The target is a polymerase nucleotidyl transferase domain-containing protein from the Patescibacteria group.

Target sequence: MNSNLNQISPKIKEIKKKVVPILKEADVIRSSLFGSVVRGEATKDSDIDMLVELPKEKSLLDLVRLEHKLEEVLGKKVDLVTYNSIHPLLKGYIYRDELRIF

Starting minibinder sequence: MKEVVIEFLESTQKAFAKEEQIREKARRALAILKKDDLTDEELIRVVKKLYRFISRMYGRRAAEKAKNVMINAIEKHGGEENREDFSFMLN

Every structure and every effect on binding described here is computed, not measured.

## Mutant 1: L38V

Q: What does L38V do by shortening a hydrophobic side chain in the binder loop between helices 2 and 3?

A: The modelled interaction gets much stronger, and this mutant becomes the reference. Valine rests against target L61, as leucine does. Elsewhere, binder R28 gains contact with target E57 and hydrogen bonds to the backbone of K56 and K58, while binder R45 stops leaning on target H68. The smaller residue may let helix 2 settle differently.

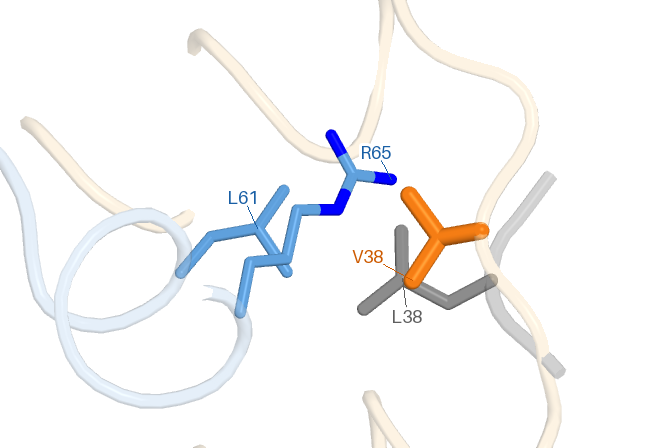
L38V, with the old side chain in gray, the new one in orange, and target L61 and R65 in blue. Each close-up shows one of several predicted models, with close polar atoms joined by dashes; some don't hold up in repeat predictions, and the text doesn't count them.

## Mutant 2: M57L

Q: How does M57L, a swap of flexible methionine for branched leucine in binder helix 3, fare?

A: Predicted strength stays about level, so the reference stands. Methionine lies against target S85, I86 and H87, whereas leucine only grazes that stretch. A new contact between binder K25 and target L60 may offset the loss.

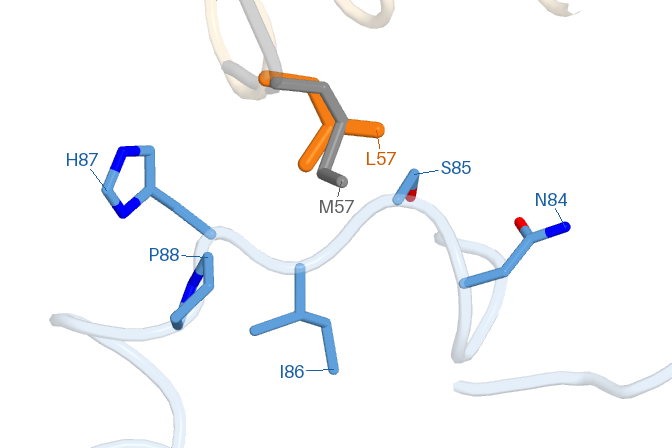
M57L beside target residues N84 to P88.

## Mutant 3: I74L

Q: I74L moves the branch point of a side chain in binder helix 4. What follows?

A: The modelled interaction is essentially unchanged, and I74 stays. Neither residue keeps a steady contact with the target, and their similar size and chemistry probably make them interchangeable. Binder M57 loses contact with target H87 at no evident cost.

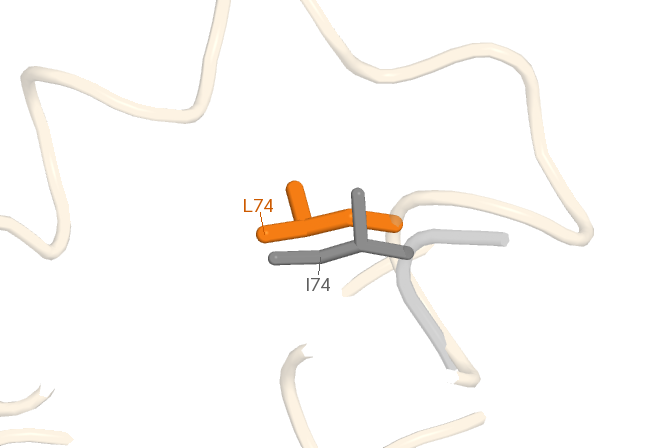
I74L, with no target residue close enough to draw.

## Mutant 4: V46R

Q: What happens when V46R puts a long, charged side chain into binder helix 3?

A: The modelled interaction gets much weaker, and the change is dropped. Valine nestles among target L60, L61 and V64, while the arginine mutant cannot be placed reliably on the target. That hydrophobic patch probably has neither room for arginine nor a partner for its charge.

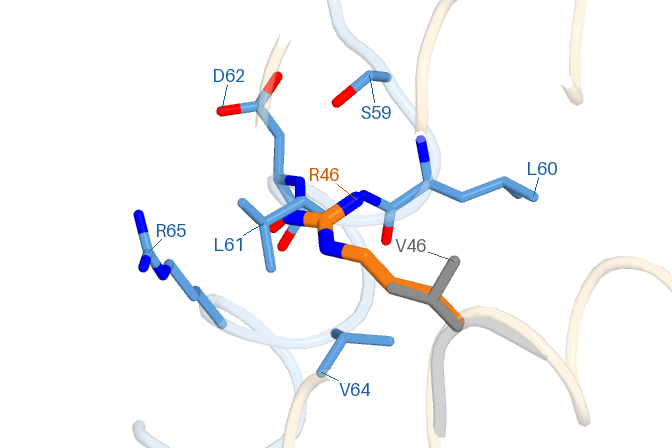
V46R laid onto the reference pose, near target L60, L61 and V64.

## Mutant 5: E42H

Q: E42H replaces an acid in binder helix 3 with histidine. Which way does the prediction go?

A: It hardly moves, and the reference keeps E42. Glutamate lies along target L61, V64 and R65 and forms a salt bridge with R65. Histidine keeps the V64 contact and turns to target H68, with a hydrogen bond, while binder R45 also settles against H68. The two arrangements seem to be of similar worth.

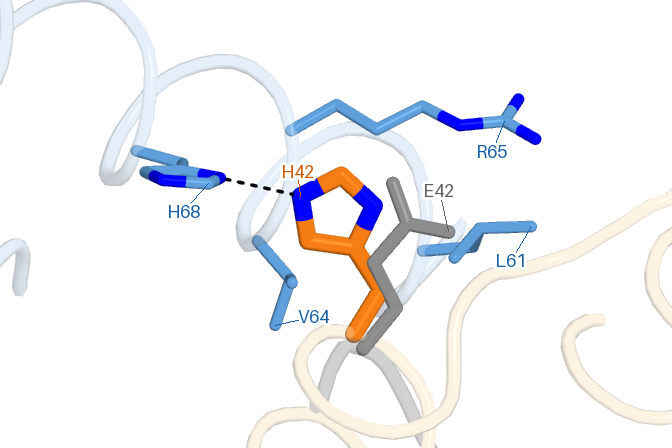
E42H with target L61, V64, R65 and H68.

## Mutant 6: I32K

Q: What comes of I32K, which trades a hydrophobic residue in binder helix 2 for a basic one?

A: A stronger modelled interaction makes this the new reference. Like isoleucine, lysine contacts target L61. Binder R28 shifts onto target S59, giving up its links to E57 and K58. Lysine plausibly suits this spot because it offers a hydrocarbon stem to L61 and a positive tip near target D62, although no salt bridge appears in this model.

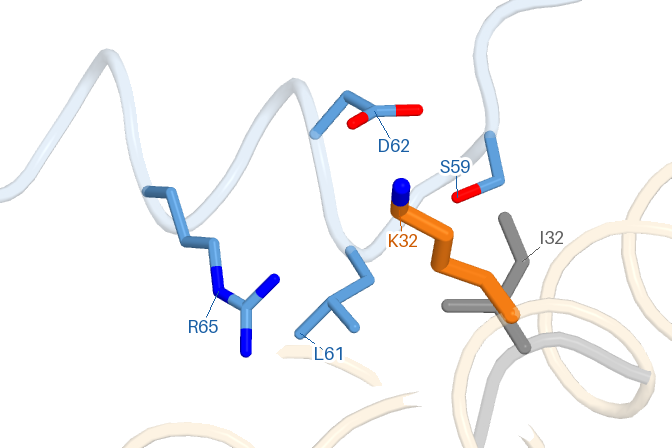
I32K with target S59, L61, D62 and R65.

## Mutant 7: H77L

Q: H77L exchanges a polar ring in binder helix 4 for leucine. What is the effect?

A: The modelled interaction weakens sharply, so H77 stays. Neither residue makes lasting contact with the target, yet binder R28, V46 and M57 lose their respective contacts with target S59, V64 and H87. An indirect effect on the binder's shape is possible, but contacts at position 77 do not explain the result.

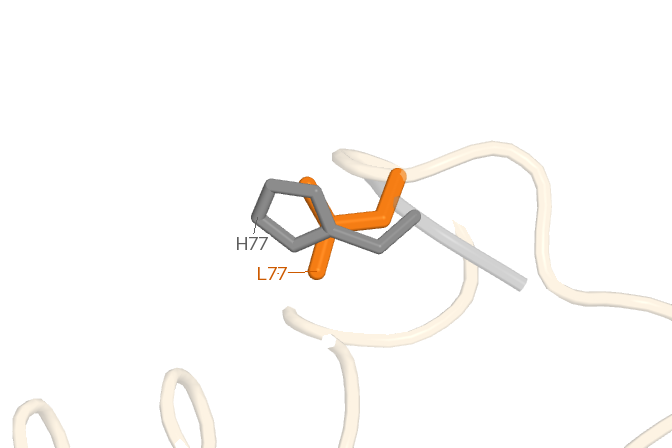
H77L, with the old binder laid onto the new pose and no target residue near enough to draw.

## Mutant 8: D36S

Q: How does the design respond when D36S removes a negative charge from the binder loop after helix 2?

A: Its modelled interaction is about as strong as before, and the change is not kept. Aspartate forms a salt bridge with target R65, while serine only brushes L61 and R65. Binder K32 now pairs with target D62 and binder M57 meets target S85, which may compensate.

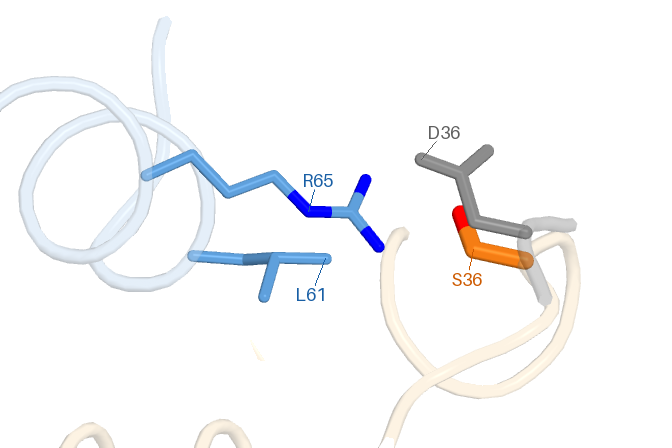
D36S near target L61 and R65.

## Mutant 9: M57N

Q: M57N places a short amide in binder helix 3. What results?

A: The result is a much weaker modelled interaction, and the reference stands. Methionine touches target H87, but the mutant has no dependable binding pose to inspect. Losing that contact is unlikely to be the whole cause, since I74L loses it harmlessly. Asparagine seems to fit poorly among this reference's side chains.

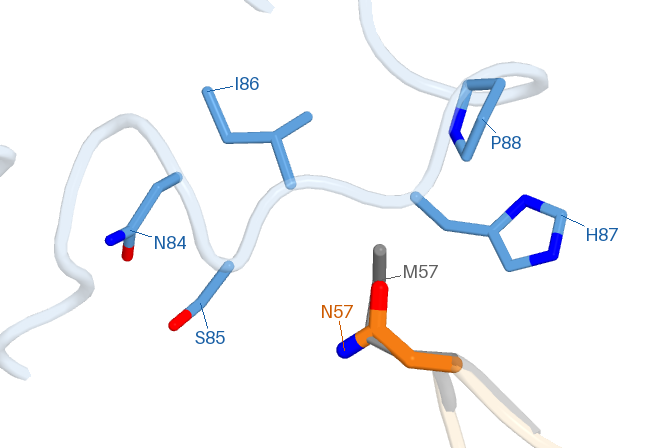
M57N laid onto the reference pose, beside target N84 to P88.

## Mutant 10: R28K, D37A and R45L

Q: What is the joint effect of R28K in binder helix 2, D37A in the following loop and R45L in helix 3?

A: The modelled interaction holds steady, and none is carried forward. Lysine reproduces arginine's contacts with target K56 and S59. Alanine keeps the hydrogen bond to target R65, which comes from the binder's backbone. Leucine forfeits salt bridges to target E67 and E71 but keeps V64 and adds H68. Among other shifts, binder K49 loses its bridge to target D79 and binder K32 gains one to target D62, so gains and losses may cancel.

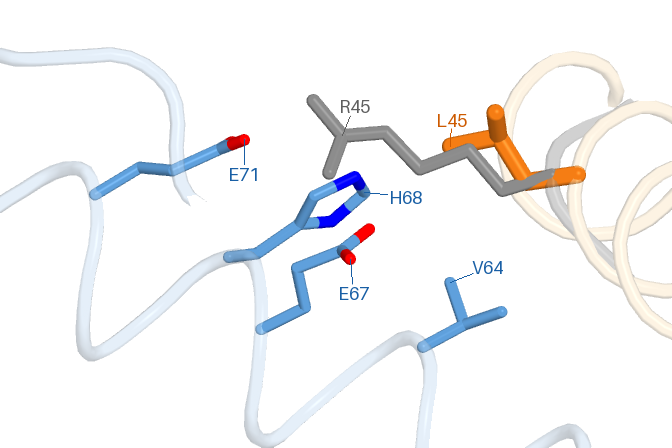
R45L with target V64, E67, H68 and E71.

## Mutant 11: R28Q, A29Y and E42Q

Q: R28Q and A29Y in binder helix 2 come with E42Q in helix 3, removing two charges and adding a ring. How do they fare?

A: Together they make the modelled interaction far weaker, and all are discarded. In the reference, binder R28 meets target K56 and S59, binder A29 skims target S59 and L60, and binder E42 pairs with target R65. The mutant's placement is too uncertain to describe. Crowding by tyrosine is a reasonable suspect, since positions 28 and 42 tolerate other substitutions, but no change is tested alone.

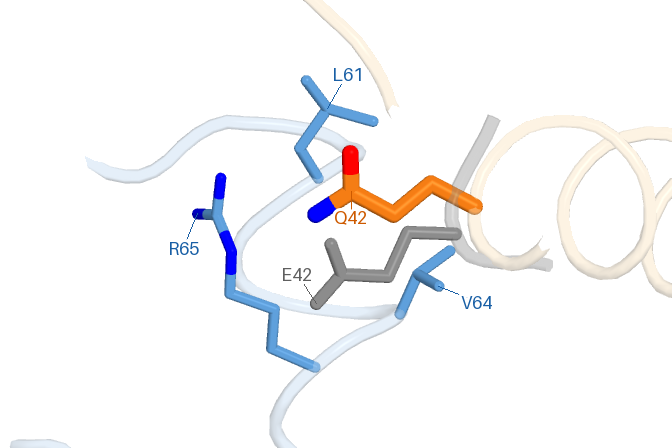
E42Q with target L61, V64 and R65.

## Mutant 12: M57E

Q: What does M57E do by introducing an acid of roughly methionine's length into binder helix 3?

A: The modelled interaction gets much weaker, so methionine remains. Its contact with target H87 gives way to a complex with no trustworthy arrangement. A negative charge may sit badly beside the backbone carbonyls of this target stretch.

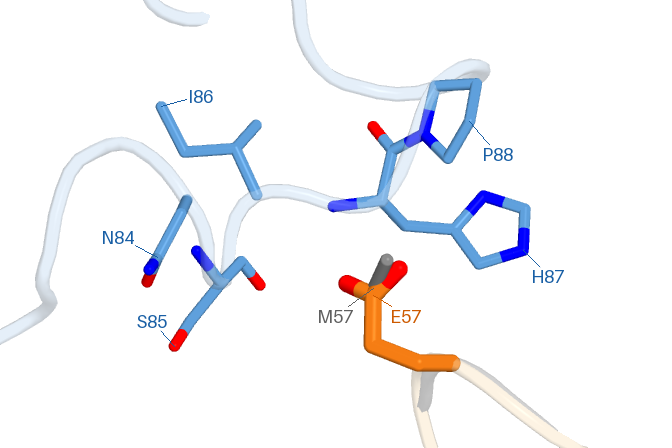
M57E laid onto the reference pose, beside target N84 to P88.

## Mutant 13: R28P

Q: R28P puts proline into binder helix 2. What does the prediction show?

A: There is little difference in modelled strength, and the reference is retained. Proline loses arginine's hydrogen bond to the target K56 backbone and scarcely reaches S59. Binder K25 picks up target L60 and S85, and binder K32 meets target D62, perhaps making up the difference.

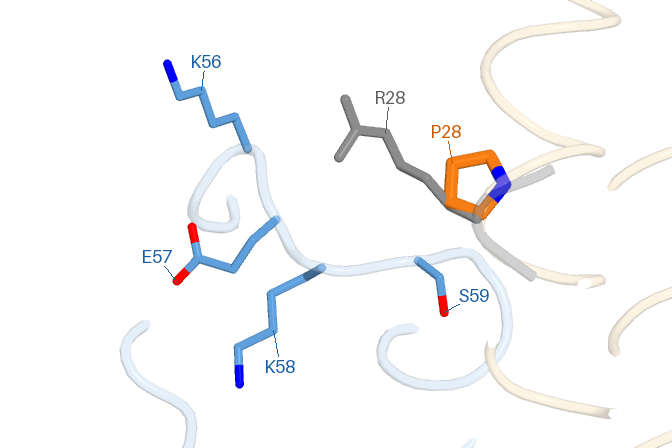
R28P near target K56, E57, K58 and S59.

## Mutant 14: L33I, R56V and M57Q

Q: What happens when L33I in binder helix 2 is combined with R56V and M57Q in helix 3?

A: The modelled interaction gets stronger, and all three enter the reference. Isoleucine touches target L61 more lightly than leucine does. Valine sits against target S85 and H87, where arginine only skirts D79 and H87. Glutamine trades methionine's H87 contact for target N84, hydrogen bonding to its backbone.

Binder E41 and R45 also gain contacts with target H68, and binder R52 bridges to target D79, while binder F53 leaves target S85. A closer fit along N84 to H87 is a plausible cause, but the credit belongs to the set.

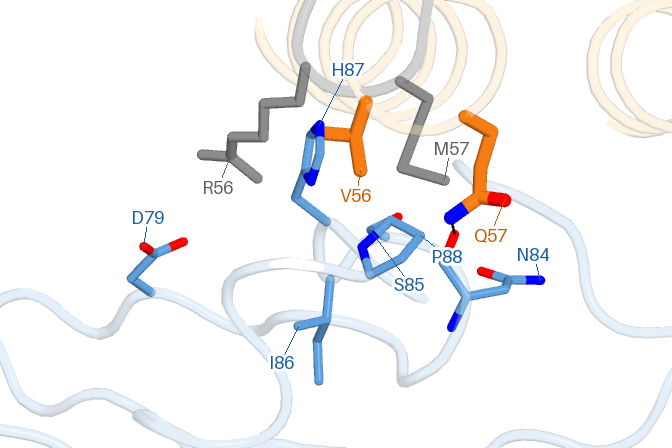
R56V and M57Q with target D79 and N84 to P88.

## Mutant 15: Q21E, L30A and Q57N

Q: Q21E and L30A alter binder helix 2, while Q57N shortens the amide in helix 3. Where does that leave the design?

A: The modelled interaction is neither clearly stronger nor weaker, so the reference stays. Position 21 loses a faint contact with target N84, and position 30 has no steady target contact either way. Asparagine keeps the hydrogen bond to the N84 backbone, though not glutamine's packing. The contrast with M57N suggests that asparagine's effect depends on its surroundings, possibly on binder residue 56.

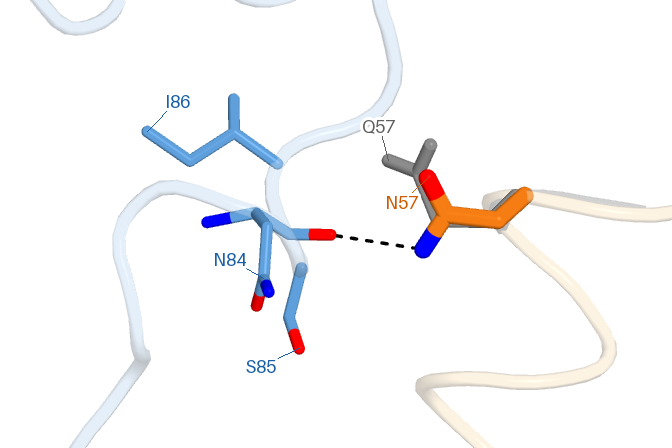
Q57N with target N84, S85 and I86.

## Mutant 16: I33W

Q: How does I33W, which adds a large aromatic ring to binder helix 2, turn out?

A: It weakens the modelled interaction and is left out. Both isoleucine and tryptophan make only glancing contact with target L61, so the added bulk buys nothing there. The contacts do not reveal why it hurts.

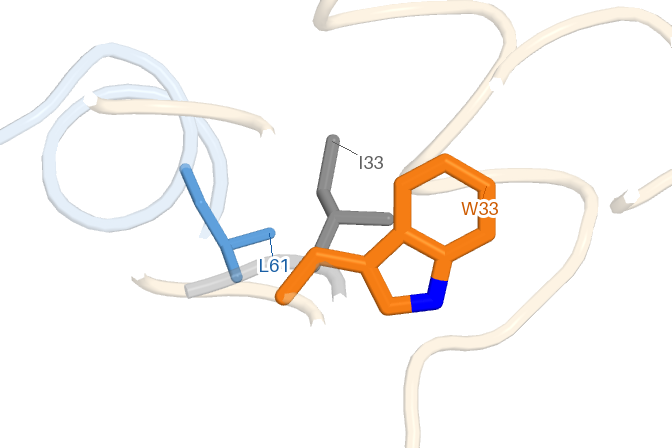
I33W near target L61.

## Mutant 17: E75K

Q: E75K reverses a charge in binder helix 4. What is the outcome?

A: Computed strength remains much the same, and E75 is kept. Neither side chain engages the target steadily, which probably explains the indifference to charge.

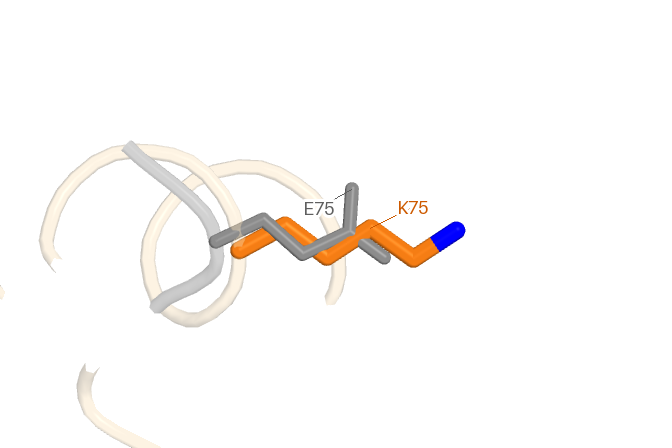
E75K, with no target residue within drawing range.

## Mutant 18: V56S

Q: What follows when V56S swaps a hydrophobic side chain in binder helix 3 for a small polar one?

A: The modelled interaction grows stronger, and the mutant becomes the reference. Valine rests on target S85 and H87, while serine keeps the H87 contact and hydrogen bonds to the S85 backbone. Binder F53 and Q57 now lie against S85, and Q57 adds a hydrogen bond to the target I86 backbone. Serine's small size may let its neighbours approach more closely.

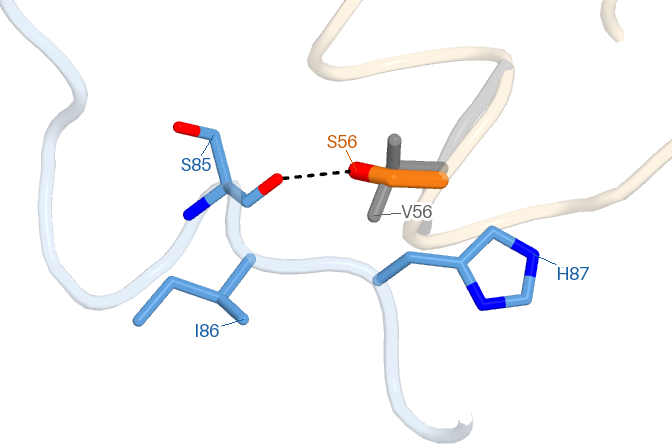
V56S with target S85, I86 and H87.

## The final design

The best design overall is mutant 18, whose modelled interaction is much stronger than the starting binder's. It differs from the start by I32K, L33I, L38V, R56S and M57Q.

Final sequence: MKEVVIEFLESTQKAFAKEEQIREKARRALAKIKKDDVTDEELIRVVKKLYRFISSQYGRRAAEKAKNVMINAIEKHGGEENREDFSFMLN

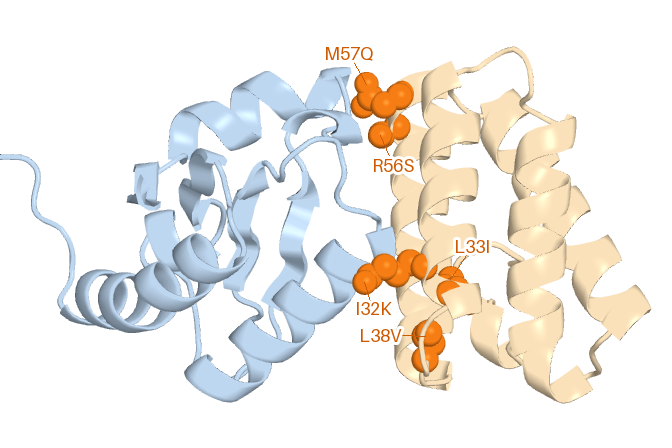
The final complex, with the target in pale blue, the binder in pale orange and the side chains that differ from the start as orange spheres.

## What this target wants

The predictions favor compact hydrophobic cover for target L60, L61 and V64, supplied by binder V46, V38 and L50 with help from the stem of K32. Complementary charges surround this patch: binder D36 and E42 pair with target R65, and binder R45, K49 and R52 face target E67, E71 and D79. Several of these salt bridges appear replaceable when other contacts form.

Along target N84 to H87, the predictions favor binder F53 for packing, beside uncharged polar residues that hydrogen bond to the target backbone. Serine at 56 with glutamine at 57 is the best pairing tried.

On the binder, they disfavor arginine at 46, tryptophan at 33, the combination of R28Q, A29Y and E42Q, and glutamate or asparagine at 57 in the background that still carries R56. They also disfavor leucine at 77, even though that position makes no steady contact with the target.